Scientist: The target is an HNH domain-containing protein from Aeromonas, possibly just one domain of it, and the binder is a 67-residue minibinder.

Target sequence: MGNIAKQRHQAAVRQSFHCFYCGLPMWEASPAALMQQYRLTPAEARLLQCTGEHLQPRGEGGSNQTVNIVAACRHCNGTRHKTPKVLSPEQYQKKVRARVGKGGWFPKGITSKVKGNKTNGV

Starting binder sequence: SRMKELIRLITIVQSPEGETSDETYDEAFKELAKFSTEDIIAQMRKMGVSEQDINFAMGLVASVRSQ

Predicted complex (target, then binder):
């Protein structure tokens, strides 16, 4: 357990490899399957790389020994770190999901590829 | 000079997000995929690229190669 990459992987598994903030699918070891499934370019796949994100510890009482690691895509994690962190993780998630729902937040093409391609998963 | 081209491609793929166009970034990976894995990794290490960034780039190279 002391390995950050291991903690990130465990969080990604709990989240079914979907970003904590935007909810889009992520890749961790290899982008091959995701790129093939959704016809992503390297630039698009780069944005969906799984990264680790620290949430502030909560419920520290009897279980205060853990730092809460969630898995967030490179785009959401990187964007959050470019601006002052005025929003809590929860508020940021709400903002991101609202913008994704309106077809923004990501460069055009990614959201429609991933959401419009969910029927191919049948 | 094949080595100069390799250095150029690595510089592009190591650019911070937004510093190169997506088109340039994507084309750079297609060209980088034509080099051997060993040559790419060795050159990235020479240029001071972190192990994390090498692994990231090589994941994308592998995907481009498999298409």
């Amino acid at each position: 357990m002391g390995n950050i990459a291991k903690q990130r992987h465990q969080a990604a598994v709990r989240q079914s490899f979907h970003c904590f903030y935007c909810g889009l699918p992520m890749w961790e070891a290899s982008p091959a399957a995701l790129m093939q499934q959704y016809r992503l370019t390297p630039a698009e796949a780069r944005l969906l790389q799984c990264t680790g994100e620290h949430l502030q510890p909560r419920g520290e009482g009897g279980s205060n020994q853990t730092v809460n690691i969630v898995a967030a895509c490179r785009h959401c994690n990187g964007t959050r770190h470019k601006t002052p962190k005025v929003l809590s993780p929860e508020q940021y998630q709400k903002k991101v999901r609202a913008r994704v729902g309106k077809g923004g937040w990501f460069p055009k093409g990614i959201t429609s590829k991933v959401k419009g391609n969910k029927t191919n998963g049948v | 000079s094949r080595m100069k081209e390799l250095i150029r491609l690595i510089t592009i793929v190591q650019s911070p997000e937004g510093e190169t166009s997506d088109e340039t970034y994507d084309e750079a990976f297609k060209e980088l995929a034509k080099f051997s894995t060993e040559d790419i990794i060795a050159q990235m290490r020479k240029m001071g690229v972190s192990e994390q960034d090498i692994n990231f780039a090589m994941g994308l190279v592998a995907s481009v190669r498999s298409q």

Where does the binder sit?

Colleague: On a mostly helical site, where the target's W27, P31, M35, P42 and A43 offer nonpolar surface and its R46 and R74 add positive charge. The binder meets it with helices 2 and 4 and the loop before helix 2. All structures and effects on binding here are computed predictions, with no laboratory measurement behind them.

Scientist: What does the substitution F56I do in binder helix 4?

Colleague: It is predicted to strengthen binding greatly. F56 lies against the target's W27, R46 and Q49, whereas I56 keeps only W27, and binder V64 gains contact with target P42. The smaller side chain may let the helix settle better. This mutant becomes the baseline, the best design so far, on which further substitutions are made.

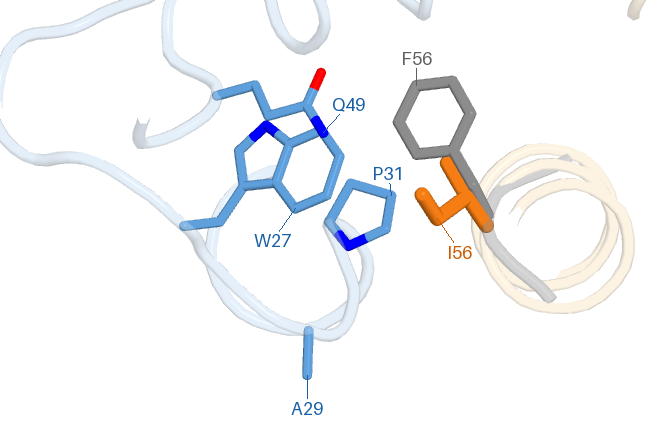
F56I with the old binder laid onto the new pose, showing the old side chain in gray, the new in orange, and target W27, A29, P31 and Q49 in blue. The close-ups each come from a single predicted structure, whose polar contacts are dashed; the description keeps to bonds found in a majority of the models.

Scientist: And E17I in the loop, together with S63V in helix 4?

Colleague: The pair comes out ahead in the prediction and is carried forward. Binder residue 17 trades a salt bridge with target R74 for packing against it, and still touches R46. S63 meets only target M35 in the baseline, while V63 also reaches A32 and Q36, though binder V64 loses target P42. Added nonpolar contact may help, but neither substitution can take the credit alone.

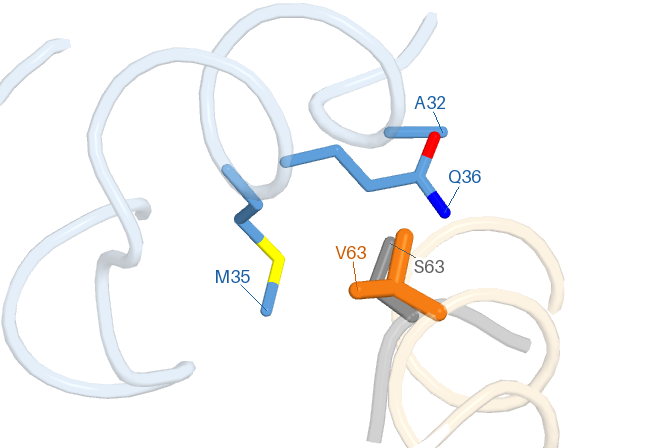
S63V beside target A32, M35 and Q36.

Scientist: What about V63L?

Colleague: That mutant is inferior by the score, so valine stays. Leucine retains the target's M35 and Q36 but loses A32, suggesting that its longer shape fits this patch less well.

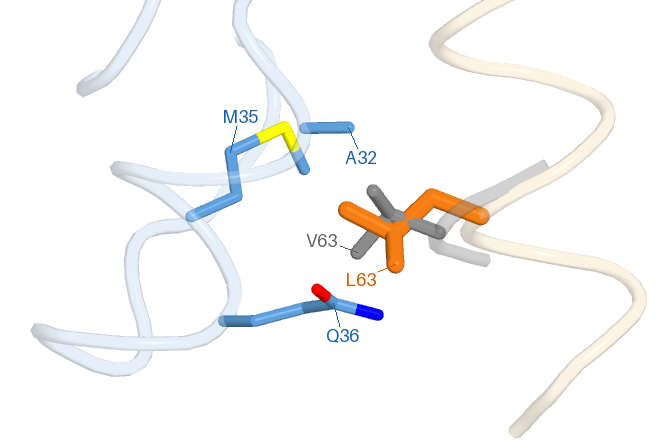
V63L with target A32, M35 and Q36.

Scientist: How do D22N and F29Y fare together in helix 2?

Colleague: They come out about level with the baseline, which stands. Binder residue 22 still rests on target A43, and residue 29 on target P42. Neither contact obviously depends on the charge removed or the hydroxyl added.

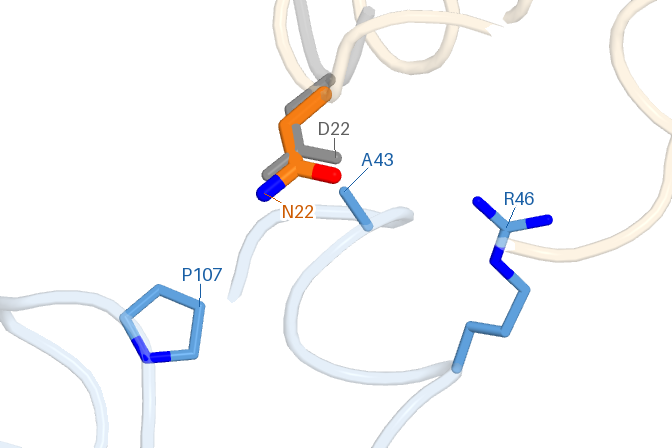
D22N near target A43, R46 and P107.

Scientist: What happens with I17D in the loop?

Colleague: It is predicted to be harmless, without a gain, so I17 remains. Isoleucine lies along the target's R46 and R74, while aspartate forms salt bridges with both and still leans on R74. The cost of stripping water from exposed charges may offset their attraction.

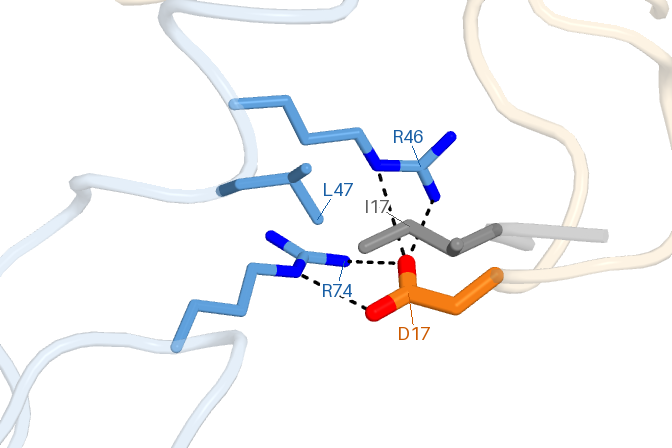
I17D with target R46, L47 and R74.

Scientist: And I17G?

Colleague: It is about equal by the score, and the baseline holds. The packing against the target's arginines disappears, and glycine only grazes its H9, E28 and A29. The binder adopts a different pose, however, so this says little about what the original pose needs.

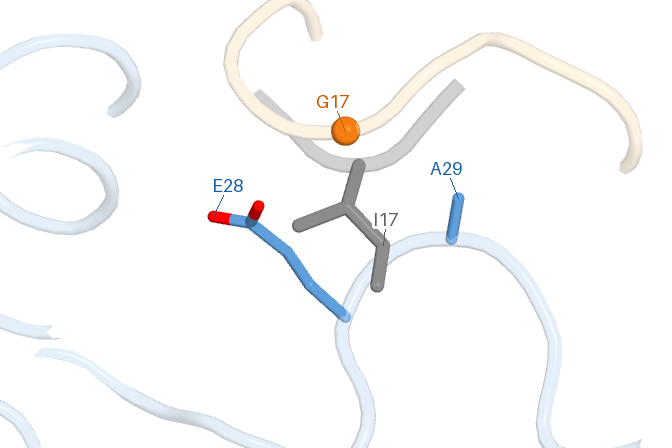
I17G near target E28 and A29, with the old binder laid onto the new pose.

Scientist: Suppose F29I is combined with V63S?

Colleague: Predicted binding hardly changes, and neither is kept. I29 still covers target P42, while S63 gives up target A32 and Q36, retaining M35. Elsewhere, binder I17 reaches target L47, and binder N55 hydrogen-bonds to the backbone of target A29. Those gains may compensate, so valine at 63 does not look indispensable.

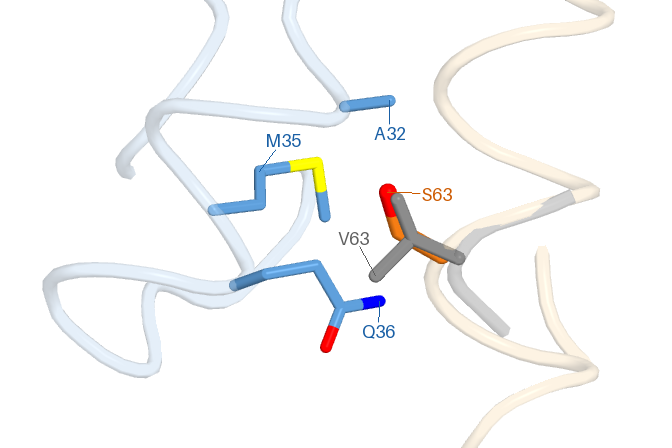
V63S beside target A32, M35 and Q36.

Scientist: What about L9N in helix 1 with I17L in the loop?

Colleague: This mutant comes out far behind in the prediction and is dropped. L17 has no lasting contact in place of isoleucine's with target R46 and R74. Binder residue 9 has none before or after, but a polar asparagine replacing leucine could disturb the binder's own fold. The two effects cannot be separated.

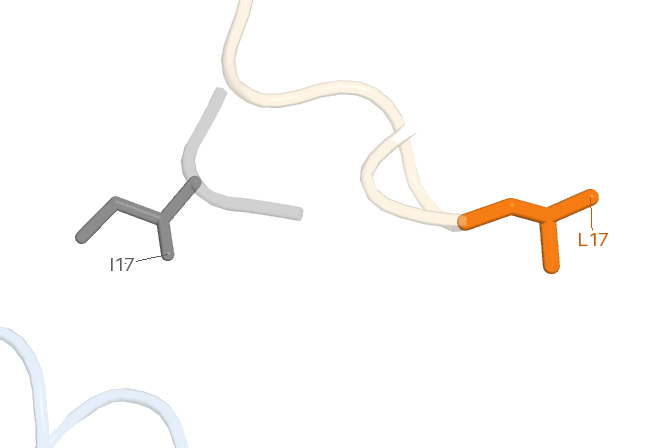
I17L with the old binder laid onto the new pose and no target residue close enough to draw.

Scientist: How does L60M do in helix 4?

Colleague: It is predicted to be helpful and joins the baseline. Methionine preserves leucine's contacts with target P31, M35 and P42 and extends to R46, plausibly because its flexible, unbranched chain follows the surface. Binder D22 also gains a salt bridge to target R46, binder D26 settles against target A43, and binder N55 hydrogen-bonds to the backbone of target A29.

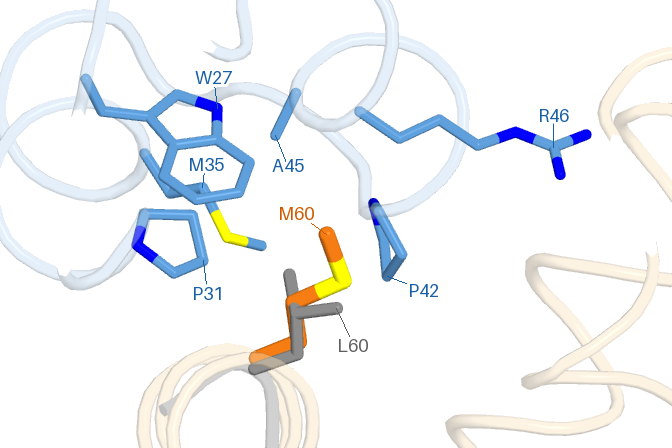
L60M among target W27, P31, M35, P42, A45 and R46.

Scientist: What does D22I do?

Colleague: It is predicted to leave binding about the same, so D22 stays. Isoleucine sacrifices the salt bridge to target R46 but keeps A43 and adds P107, while binder S15 gains a backbone hydrogen bond to target R46. That looks like an even trade.

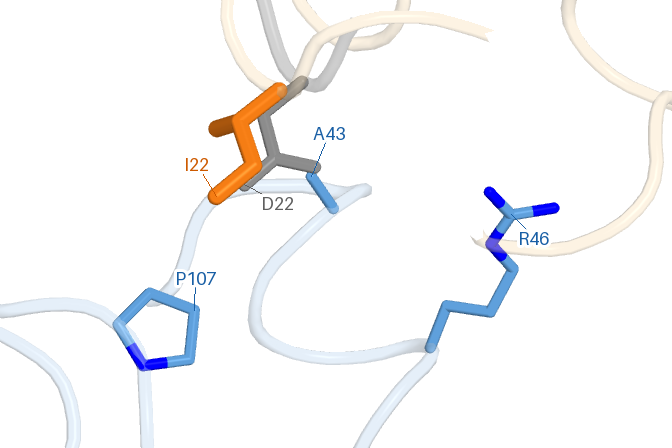
D22I near target A43, R46 and P107.

Scientist: And N55Y in helix 4?

Colleague: The mutant roughly ties by the score and is not adopted. Asparagine's hydrogen bond to the backbone of target A29 gives way to tyrosine lying against the target's A29 and S30. This target loop seems to accept either kind of contact.

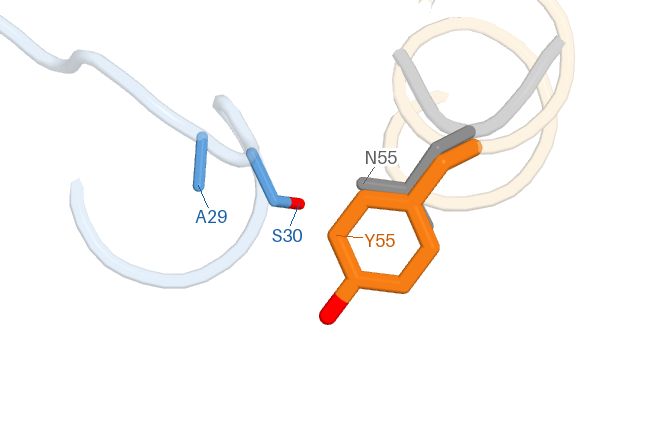
N55Y beside target A29 and S30.

Scientist: What comes of S15Q in the binder's loop?

Colleague: It is neutral in the prediction, leaving S15 in place. Serine only brushes target R46 in the baseline, whereas Q15 makes a backbone hydrogen bond to it. Such a bond needs no particular side chain, which may be why glutamine adds little.

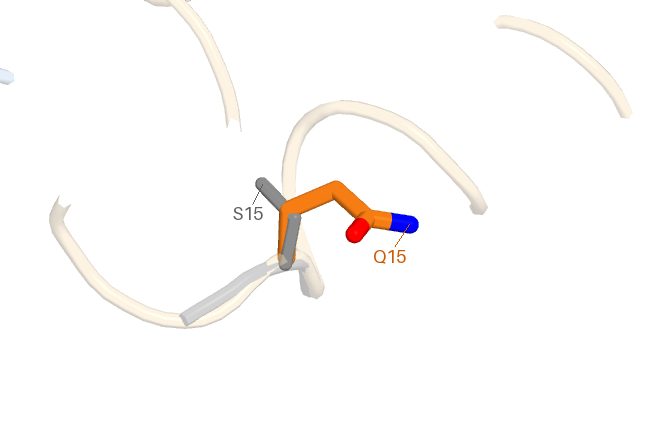
S15Q, with no target residue close enough to draw.

Scientist: How about M60W?

Colleague: It is predicted to weaken binding sharply, so methionine stays. Tryptophan touches the same target residues, P31, M35, P42 and R46, plus W27. But binder D26 loses its packing on target A43, binder N55 its bond to target A29, and binder V64 a contact that this baseline makes with target P42. The rigid, bulky ring probably props the surrounding interface apart.

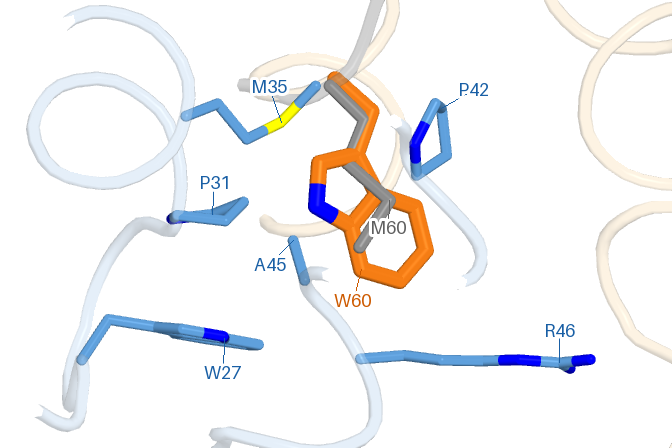
M60W among target W27, P31, M35, P42, A45 and R46.

Scientist: What is the effect of E38K in helix 3?

Colleague: It is predicted to be harmless but no better, and is left out. Neither side chain makes sustained contact with the target, which probably explains why reversing the charge matters so little.

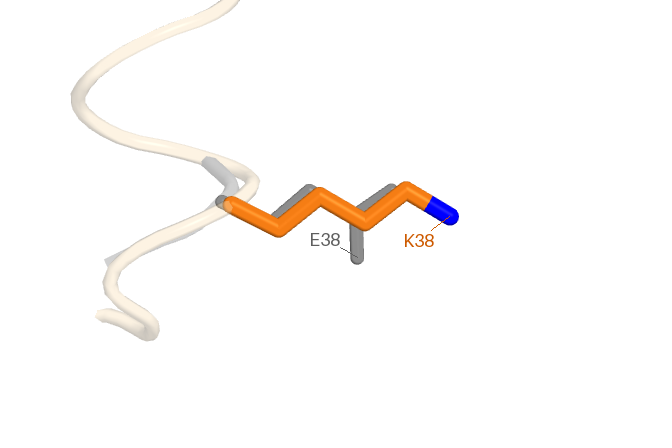
E38K, with no target residue near enough to show.

Scientist: And I17Y together with F29R?

Colleague: That mutant is far inferior by the score and is set aside. In the baseline, I17 lies on target R46 and R74, and F29 on target P42. The mutant cannot be placed reliably, so there are no new contacts to interpret. A charged arginine may suit the proline poorly, or tyrosine may crowd the loop, but neither is isolated.

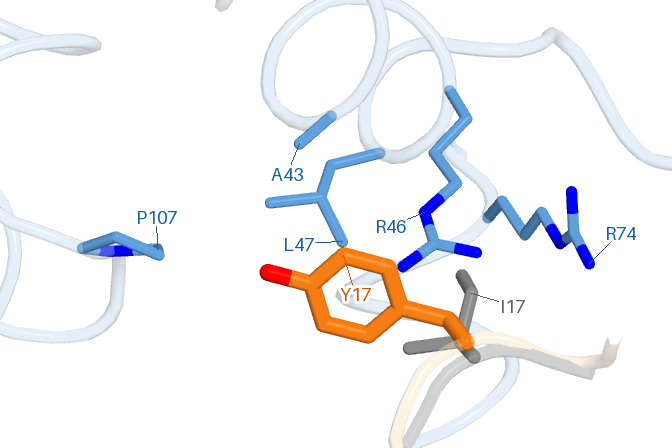
I17Y laid onto the earlier design's pose, with target A43, R46, L47, R74 and P107.

Scientist: How does D22V compare?

Colleague: It comes out about even in the prediction, and D22 is retained. Valine keeps target A43 and loses the salt bridge to R46. That arginine instead gains hydrogen bonds with the binder's Y25 and S15 backbone, which may make up the difference.

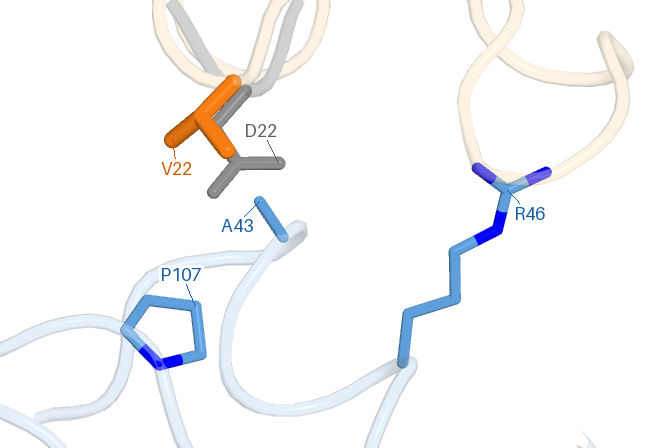
D22V near target A43, R46 and P107.

Scientist: What about T20S in the loop with I56V in helix 4?

Colleague: Together they make little difference to predicted binding, and the baseline is unchanged. Binder residue 20 only skims target R46 either way. V56 touches target W27 and P31, as I56 does in this baseline, although binder D26 loses its packing on target A43. A slightly smaller branched side chain appears sufficient at 56.

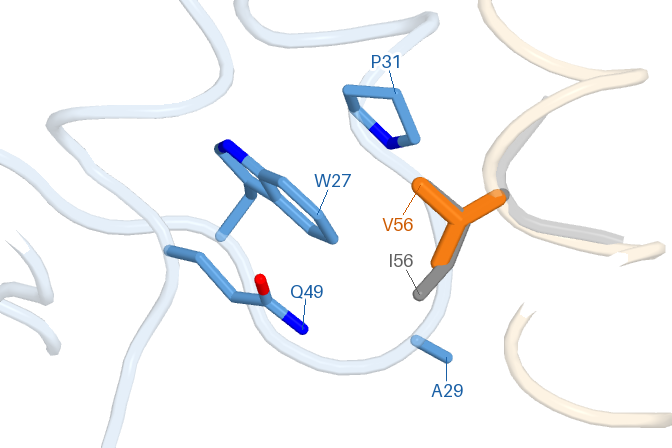
I56V with target W27, A29, P31 and Q49.

Scientist: Which design is best overall?

Colleague: The one carrying E17I, F56I, L60M and S63V. It comes out far ahead of the start in the prediction, and its interface is modelled with confidence.

Final binder sequence: SRMKELIRLITIVQSPIGETSDETYDEAFKELAKFSTEDIIAQMRKMGVSEQDINIAMGMVAVVRSQ

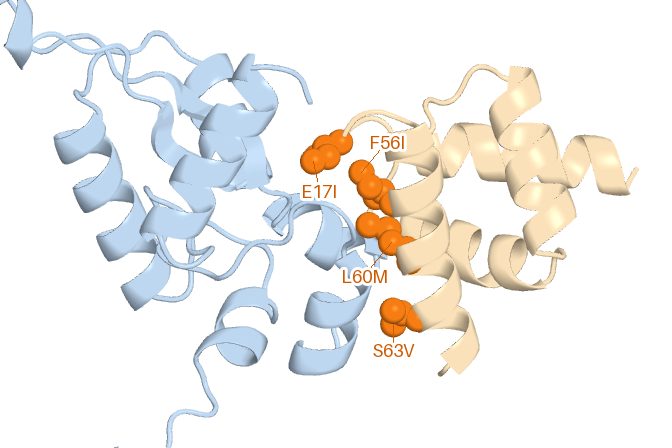
The whole final complex, with the target in pale blue, the binder in pale orange, and side chains that differ from the start as orange spheres.

Scientist: So what does this target want from a binder?

Colleague: The predictions favor moderately sized nonpolar side chains along helix 4. At binder position 56, that means isoleucine, or apparently valine, against target W27 and P31. At 60, they prefer a flexible methionine spanning target P31, M35, P42 and R46. Valine at 63 suits target A32, M35 and Q36 better than leucine does, though serine is tolerated alongside F29I. Binder V64 adds contact with target P42.

On helix 2, the binder's Y25 lies across target P42, A43 and R46, and its D26 hydrogen-bonds to target T41 and the A43 backbone, though neither position is varied here. Binder residue 29 covers target P42 as phenylalanine, or as tyrosine or isoleucine in paired substitutions. Binder positions 17, 22 and 55 accept either polar or nonpolar contacts, and salt bridges to the target's arginines bring no clear predicted advantage.

The predictions argue against bulky rings in helix 4, specifically phenylalanine at 56 and tryptophan at 60, even though each touches more of the target. They also disfavor L9N with I17L and I17Y with F29R, without showing which member of either pair is responsible.